Our target was a restriction endonuclease from a Marinimicrobia bacterium.

Its sequence: MIRRFIDAFDVFFYKLFQESDSKRKGHLFEEHLVDWILTREYYDLLHLTQDGYTNFFRYVKSSEYPNFKFQDRIGGKKFWVEAKYRTAWLGDFPDQYIYFLTESQLERYKEVDKILPVFIAVGTGNKAHNPNQIYLIPVRFIKVAYKIYKKYLLPFEIDNAFKFPDEKKHELALPPQTLWERLDP

The starting minibinder: GFTLEELRQLRGIAAWLMAMSDAEFKRVVRREGRRFGLDLDDDELDDARIDVAELYDEYDREIRALQ

Computed backbone of the complex, before any changes:
């Protein structure tokens, strides 16, 4: 019988770097948020750092700030959104969870939140461009890094195109009042 | 699929990385990324820490299924 041999170290890192595909799926989820949830009907997308353009050089994607800055077109208030997508829930009912933010990310986003509100948008399941579930939670309510349990996210779920396939974009767009009420549970 | 022994080795690597400080983790993973032609930035390294935890859980479940 021929034994199979692996270099576990190389196999591990090869797989890890294929998992960086989650960043590409995050970009698809970000596009979904802008197209269906945080739409131009109610919000203006402001670029990070302005960046942007001046060259918001691609290099300037600072780990200090969330991916998106928006402005509520009705009330004028600004806020940040960090988008995270995960293909599947881990663990078993009723303690299902995902991993989402490192300790340092959580700390940095809470510092930003002292200046402008920071929301974490979490998409789970199906496809990044059309997730089974979408949650929108203010970072100030996240107490612990790494794991977040589904039961903690459930109160922050929002309507989405997967659950309501007959709805038009404007019917699924998140009204600003609904967004801001999340800060005052 | 991987054998039980291979899975234990893979889970062990994940555990070793999870036990590192952020500074040690970033140095190791950035170095390994360069071996694979990637120049990872800090944000990508933070995401990698999450990915390691997910890989640990995946291998751990597979080990339990074989025991």
């Amino acid at each position: 019988m021929i034994r199979r041999f692996i270099d576990a170290f190389d196999v591990f890192f090869y797989k890890l770097f294929q998992e960086s595909d989650s960043k590409r799926k995050g970009h698809l989820f970000e596009e979904h948020l802008v197209d269906w949830i945080l739409t131009r009907e109610y919000y203006d997308l402001l670029h990070l750092t302005q960046d942007g353009y001046t060259n918001f050089f691609r290099y300037v994607k600072s780990s200090e700030y969330p991916n998106f800055k928006f402005q509520d077109r009705i009330g004028g208030k600004k806020f940040w959104v960090e988008a995270k997508y995960r293909t599947a829930w881990l663990g078993d009912f009723p303690d299902q969870y995902i991993y989402f933010l490192t300790e340092s990310q959580l700390e940095r986003y809470k510092e930003v939140d002292k200046i402008l509100p920071v929301f974490i948008a979490v998409g789970t399941g199906n496809k990044a461009h059309n997730p089974n579930q979408i949650y929108l939670i203010p970072v100030r309510f996240i107490k612990v890094a790494y794991k977040i349990y589904k039961k903690y996210l459930l109160p922050f779920e929002i309507d989405n195109a997967f659950k309501f396939p007959d709805e038009k974009k404007h019917e699924l767009a998140l009204p600003p009042q609904t967004l801001w009420e999340r800060l005052d549970p | 699929g991987f054998t039980l022994e291979e899975l234990r080795q893979l889970r062990g690597i994940a555990a070793w990385l999870m036990a590192m400080s952020d500074a040690e983790f970033k140095r190791v993973v950035r170095r390994e990324g360069r071996r694979f032609g990637l120049d990872l930035d800090d944000d990508e390294l933070d995401d990698a820490r999450i990915d390691v935890a997910e890989l640990y859980d995946e291998y751990d479940r597979e080990i339990r299924a074989l025991q």

Every structure and binding outcome here was computed, and none was measured.

In round one, binder aspartate 22 went to methionine, aspartate 43 to glutamine, aspartate 46 to glutamate and alanine 53 to valine. Asp22 and Asp43 had only grazed the target, while Asp46 met its Gln105 and Arg108, and Ala53 its Tyr99. Against the template, meaning the best design so far, predicted binding was about the same, so the changes were dropped. Glu46 added hydrogen bonds to target Thr102 and Ser104, but the extra contacts brought no clear gain.

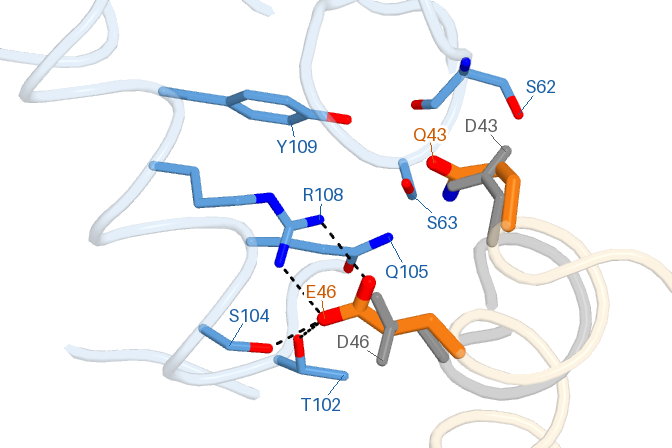
Aspartate 46 to glutamate and aspartate 43 to glutamine, with old side chains gray, new ones orange, and target residues, including Thr102, Gln105 and Arg108, blue. The close-ups each come from a single predicted structure, whose polar contacts are dashed; a bond that most other predictions lack is treated as absent in the text.

Round two changed binder aspartate 57, which hydrogen-bonded to target Tyr97 and Tyr99, to alanine. With this introduced, binding was expected to stay about the same, and the template stood. Alanine only brushed those tyrosines, suggesting that the bonds were worth little, perhaps because water could replace them.

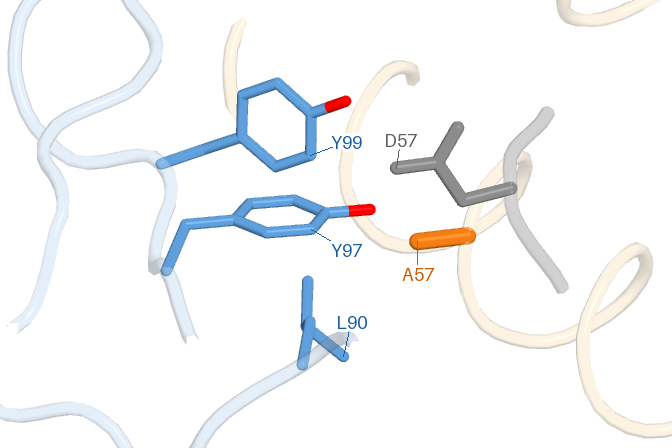
Aspartate 57 to alanine, with target Leu90, Tyr97 and Tyr99.

Round three took binder isoleucine 13 to valine, aspartate 39 to tryptophan, aspartate 43 to asparagine and alanine 53 to phenylalanine. Ile13 had rested on the target's Ala8, Phe9 and Phe12, and Ala53 on its Tyr99; the aspartates made little or no contact. The predicted consequence was better binding, and this became the template. Asn43 hydrogen-bonded to target Gln105 and Tyr109, and Phe53 spanned target Tyr99 and Tyr146. Either could have helped, whereas Val13 lost target Phe9 and Trp39 found no lasting partner.

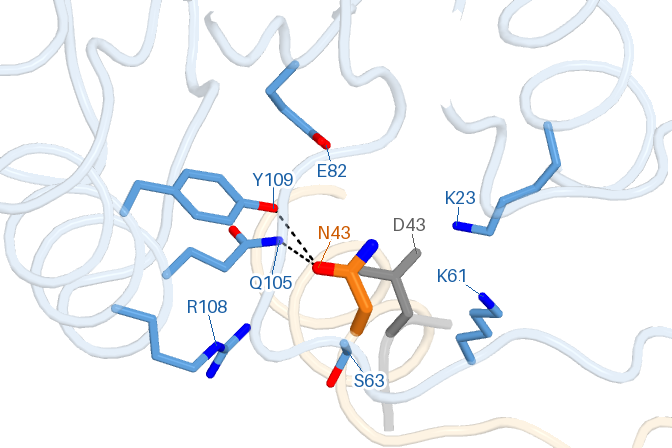
Aspartate 43 to asparagine, with target residues including Ser63, Gln105 and Tyr109.

In round four, binder glutamate 5 went to alanine and aspartate 47 to histidine. Glu5 had touched target Arg3, while Asp47 formed a salt bridge with target Lys84 and a hydrogen bond with Gln105. Under these changes, computed affinity moved downward, and neither was kept. Ala5 lost contact and His47 scarcely reached the lysine, plausibly because a mostly neutral ring replaces a negative charge poorly.

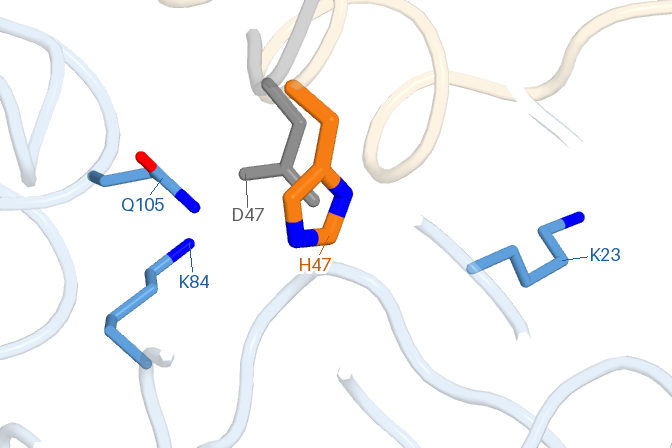
Aspartate 47 to histidine, with target Lys23, Lys84 and Gln105.

Round five changed binder glutamine 9 to arginine, asparagine 43 to aspartate, isoleucine 50 to lysine and aspartate 57 to alanine. Gln9 had made only glancing contact, Asn43 and Asp57 held their hydrogen bonds, and Ile50 nestled among target Tyr99, Phe100, Leu101, Thr102 and Tyr146. Against the template, this was predicted to be a far poorer binder, and it was discarded. The binder shifted, with Arg9 meeting target Phe5 and the other changed residues losing contact. A charge in that largely hydrophobic patch was a likely cause, though not tested alone.

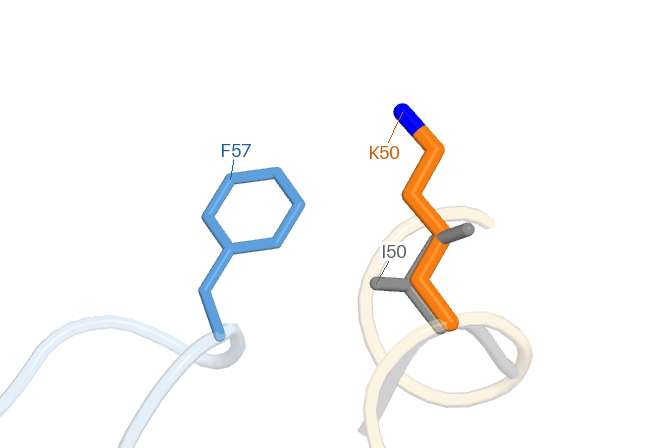
Isoleucine 50 to lysine in an overlay of the binders, with target Phe57.

Round six tried binder asparagine 43 to aspartate by itself, replacing the amide that met target Ser63, Gln105 and Tyr109. With this introduced, binding was predicted to weaken, so asparagine stayed. Aspartate made no lasting contact, and binder Asp47 also lost its bond to target Gln105. The site apparently preferred an amide, which can donate hydrogen bonds as a carboxylate cannot.

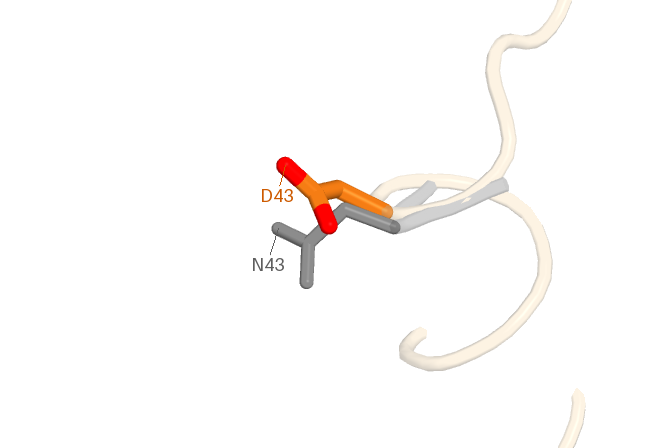
Asparagine 43 to aspartate in an overlay of the binders.

Round seven took binder glutamate 5 to alanine, tryptophan 16 to phenylalanine, arginine 49 to valine and isoleucine 50 to threonine. On the target, these had respectively touched Arg3, leaned on Phe9, skimmed Thr102 and Tyr146, and occupied the patch around Phe100. The modelled consequence was worse binding, and the template remained. Val49 settled against target Thr102, but Ala5 and Phe16 lost contact, and Thr50 retained only target Tyr99 and Phe100. The smaller side chains probably buried less hydrophobic surface.

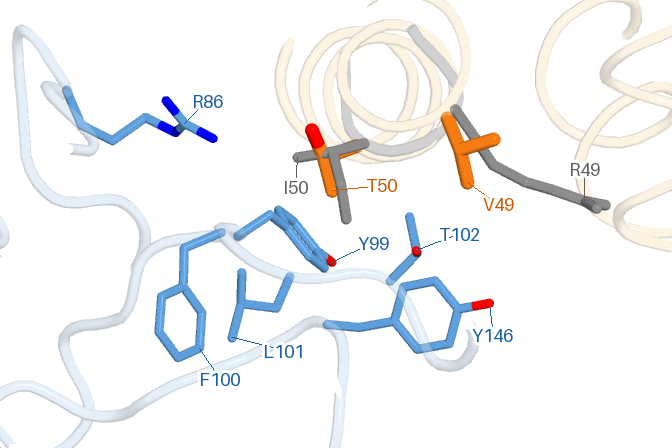
Isoleucine 50 to threonine and arginine 49 to valine, with target residues including Tyr99, Phe100 and Thr102.

In round eight, binder glycine 33, just within reach of target Phe17, went to leucine, and isoleucine 50, in its hydrophobic patch, to tryptophan. Under this pair, predicted affinity fell sharply, and both were dropped. The binder could not be placed reliably, leaving no contacts to interpret. Either larger side chain might have crowded the interface.

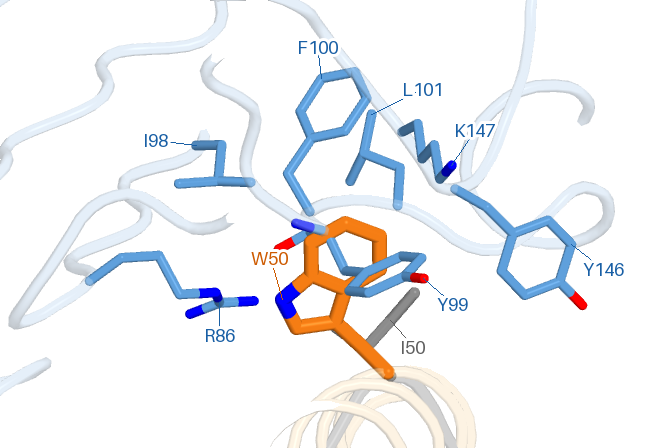
Isoleucine 50 to tryptophan, overlaid on the template's pose, with target residues including Tyr99, Phe100 and Tyr146.

Round nine changed binder glutamate 5, which touched target Arg3, to glutamine, and aspartate 51, which grazed target Leu16 and Glu19, to leucine. Against the template, the prediction was a poorer binder, so neither was adopted. Leu51 actually gained contact, lying against target Leu16, Glu19, Ser20 and Lys23. However, Gln5 disengaged, and binder Asn43 and Asp47 lost their bonds to target Gln105, which may have outweighed the new packing.

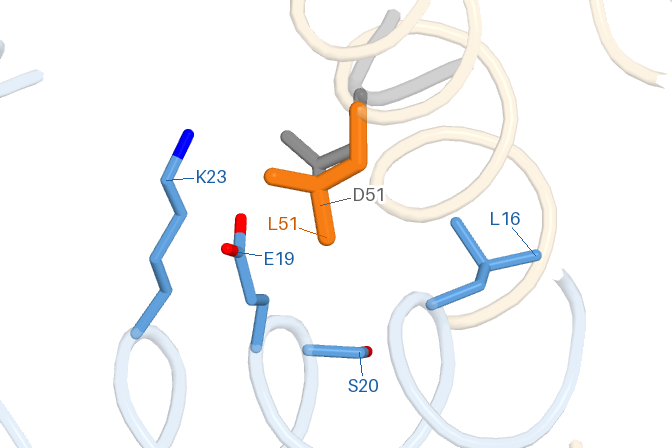
Aspartate 51 to leucine, with target Leu16, Glu19, Ser20 and Lys23.

Round ten took binder isoleucine 50, seated against target Tyr99 through Thr102 and Tyr146, to leucine. With this introduced, binding was predicted to improve greatly, giving us a new template. Leucine touched the same residues. Elsewhere, binder Asp41 bonded to the backbone of target Gly52, and binder Glu54 traded target Arg86 and Tyr99 for Leu90. Those contacts hardly explained so large a gain; perhaps branching farther from the backbone simply fitted the patch better.

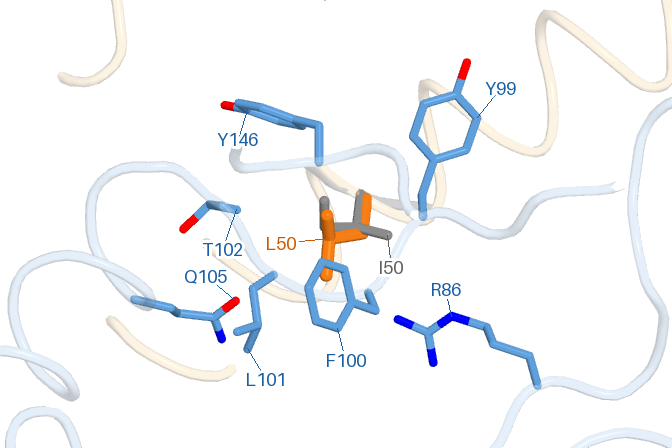
Isoleucine 50 to leucine, with target residues including Tyr99, Phe100, Leu101 and Tyr146.

In round eleven, binder aspartate 46 went to leucine, alanine 48 to arginine, leucine 55 to glutamine and aspartate 57 to asparagine. On the target, these had respectively engaged Thr102, Gln105 and Arg108, brushed Leu16 and Ser20, covered Phe12 and Leu16, and bonded to Tyr97 and Tyr99. The computed consequence was much worse binding, and the set was rejected. The binder moved, Leu46 lost contact, and binder Asp47 parted from target Lys84, although Gln55 kept its neighbors and Arg48 met target Ser20. Losing the salt bridges plausibly contributed.

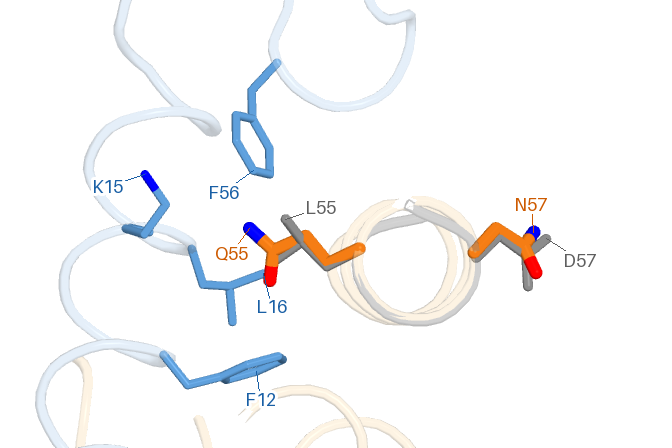
Leucine 55 to glutamine and aspartate 57 to asparagine in an overlay, with target Phe12, Lys15, Leu16 and Phe56.

Round twelve changed binder aspartate 22, which had no stable partner, to glutamate, and glutamate 54, which lay against target Leu90, to threonine. Under these changes, predicted affinity moved upward, and both entered the template. Thr54 kept that contact, while Glu22 hydrogen-bonded to target Ser104, Tyr146 and the backbone at Glu103 and Ser104. Its longer reach may have helped despite the like charge on target Glu103, but neither change was tested alone.

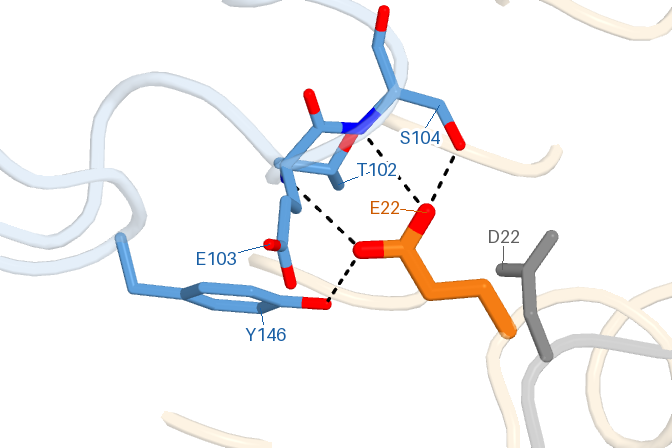
Aspartate 22 to glutamate, with target Thr102, Glu103, Ser104 and Tyr146.

Round thirteen took binder glutamate 22 to alanine, leucine 50 to arginine, phenylalanine 53 to aspartate and tyrosine 59 to histidine. Glu22 had held those hydrogen bonds, Leu50 and Phe53 shared target Tyr99 and Tyr146, and Tyr59 touched target Phe12. Against the template, this was predicted to be a much poorer binder, and it was set aside. No dependable binding arrangement emerged. Putting charges against the aromatic patch was a plausible cause, though the other changes could have contributed.

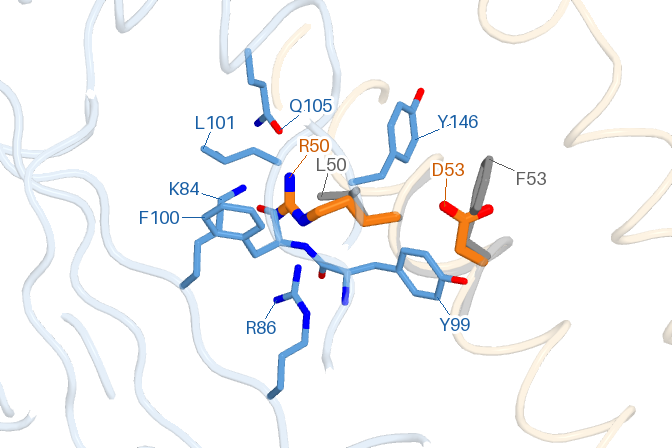
Leucine 50 to arginine and phenylalanine 53 to aspartate, overlaid on the template's pose, with target residues including Tyr99, Phe100 and Tyr146.

In round fourteen, binder arginine 35, lightly touching target Asp10, went to glutamine. With this introduced, binding was expected to stay roughly level, and the template was retained. Glutamine found no regular partner, suggesting that the loose charge pairing had added little.

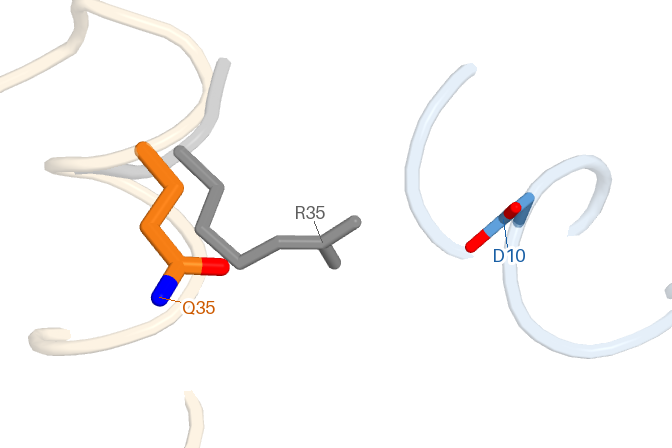
Arginine 35 to glutamine, with target Asp10.

Round fifteen changed binder glutamate 6 to leucine and glutamate 22 to asparagine. Glu6 had paired with target Arg4 and touched Ile6, while Glu22 bonded around target Ser104. The predicted consequence was that binding held, so the template stayed. Asn22 lost contact, while Leu6 met target Ala8 and binder Asn43 bonded to target Arg108. Either the gains offset the losses, or Glu22 mattered less than its bonds suggested.

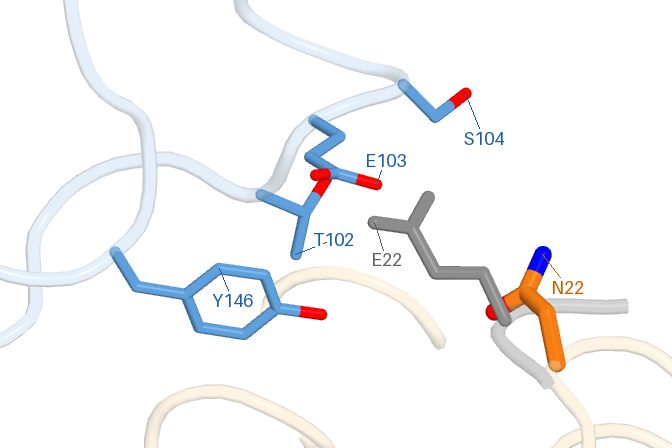
Glutamate 22 to asparagine, with target Thr102, Glu103, Ser104 and Tyr146.

The best design, then, came from round twelve and was predicted to bind far better than the start. It carried Val13, Glu22, Trp39, Asn43, Leu50, Phe53 and Thr54.

Its sequence: GFTLEELRQLRGVAAWLMAMSEAEFKRVVRREGRRFGLWLDDNELDDARLDVFTLYDEYDREIRALQ

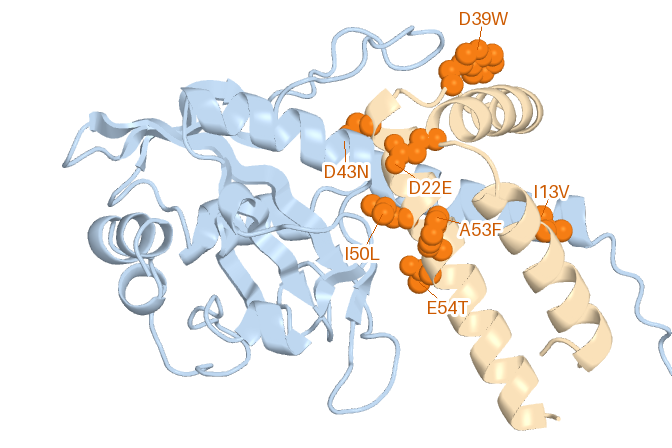
The final complex, with the target pale blue, the binder pale orange, and side chains that differ from the start as orange spheres.

So what did this target want? The predictions most clearly favored leucine at binder position 50, against the target's Tyr99, Phe100 and Tyr146 patch, and asparagine over aspartate at 43, beside target Gln105. With less direct evidence, they favored an aromatic ring at binder position 53 and acids at 46 and 47, facing target Arg108 and Lys84. Hydrophobic binder residues, including Leu10, Leu17, Phe36 and Leu55, covered the target helix bearing Phe12, Phe13 and Phe17, though most were never varied.

Predicted binding tolerated losing the polar contacts at binder position 35 or 57, or at 6 and 22 together. It suffered in designs that put a charged, bulky or small polar residue at 50, or removed the acid at 46 or 47, although those changes always came with others. Above all, the predictions favored a well-fitted hydrophobic side chain flanked by matched polar partners, and merely adding contacts was not enough.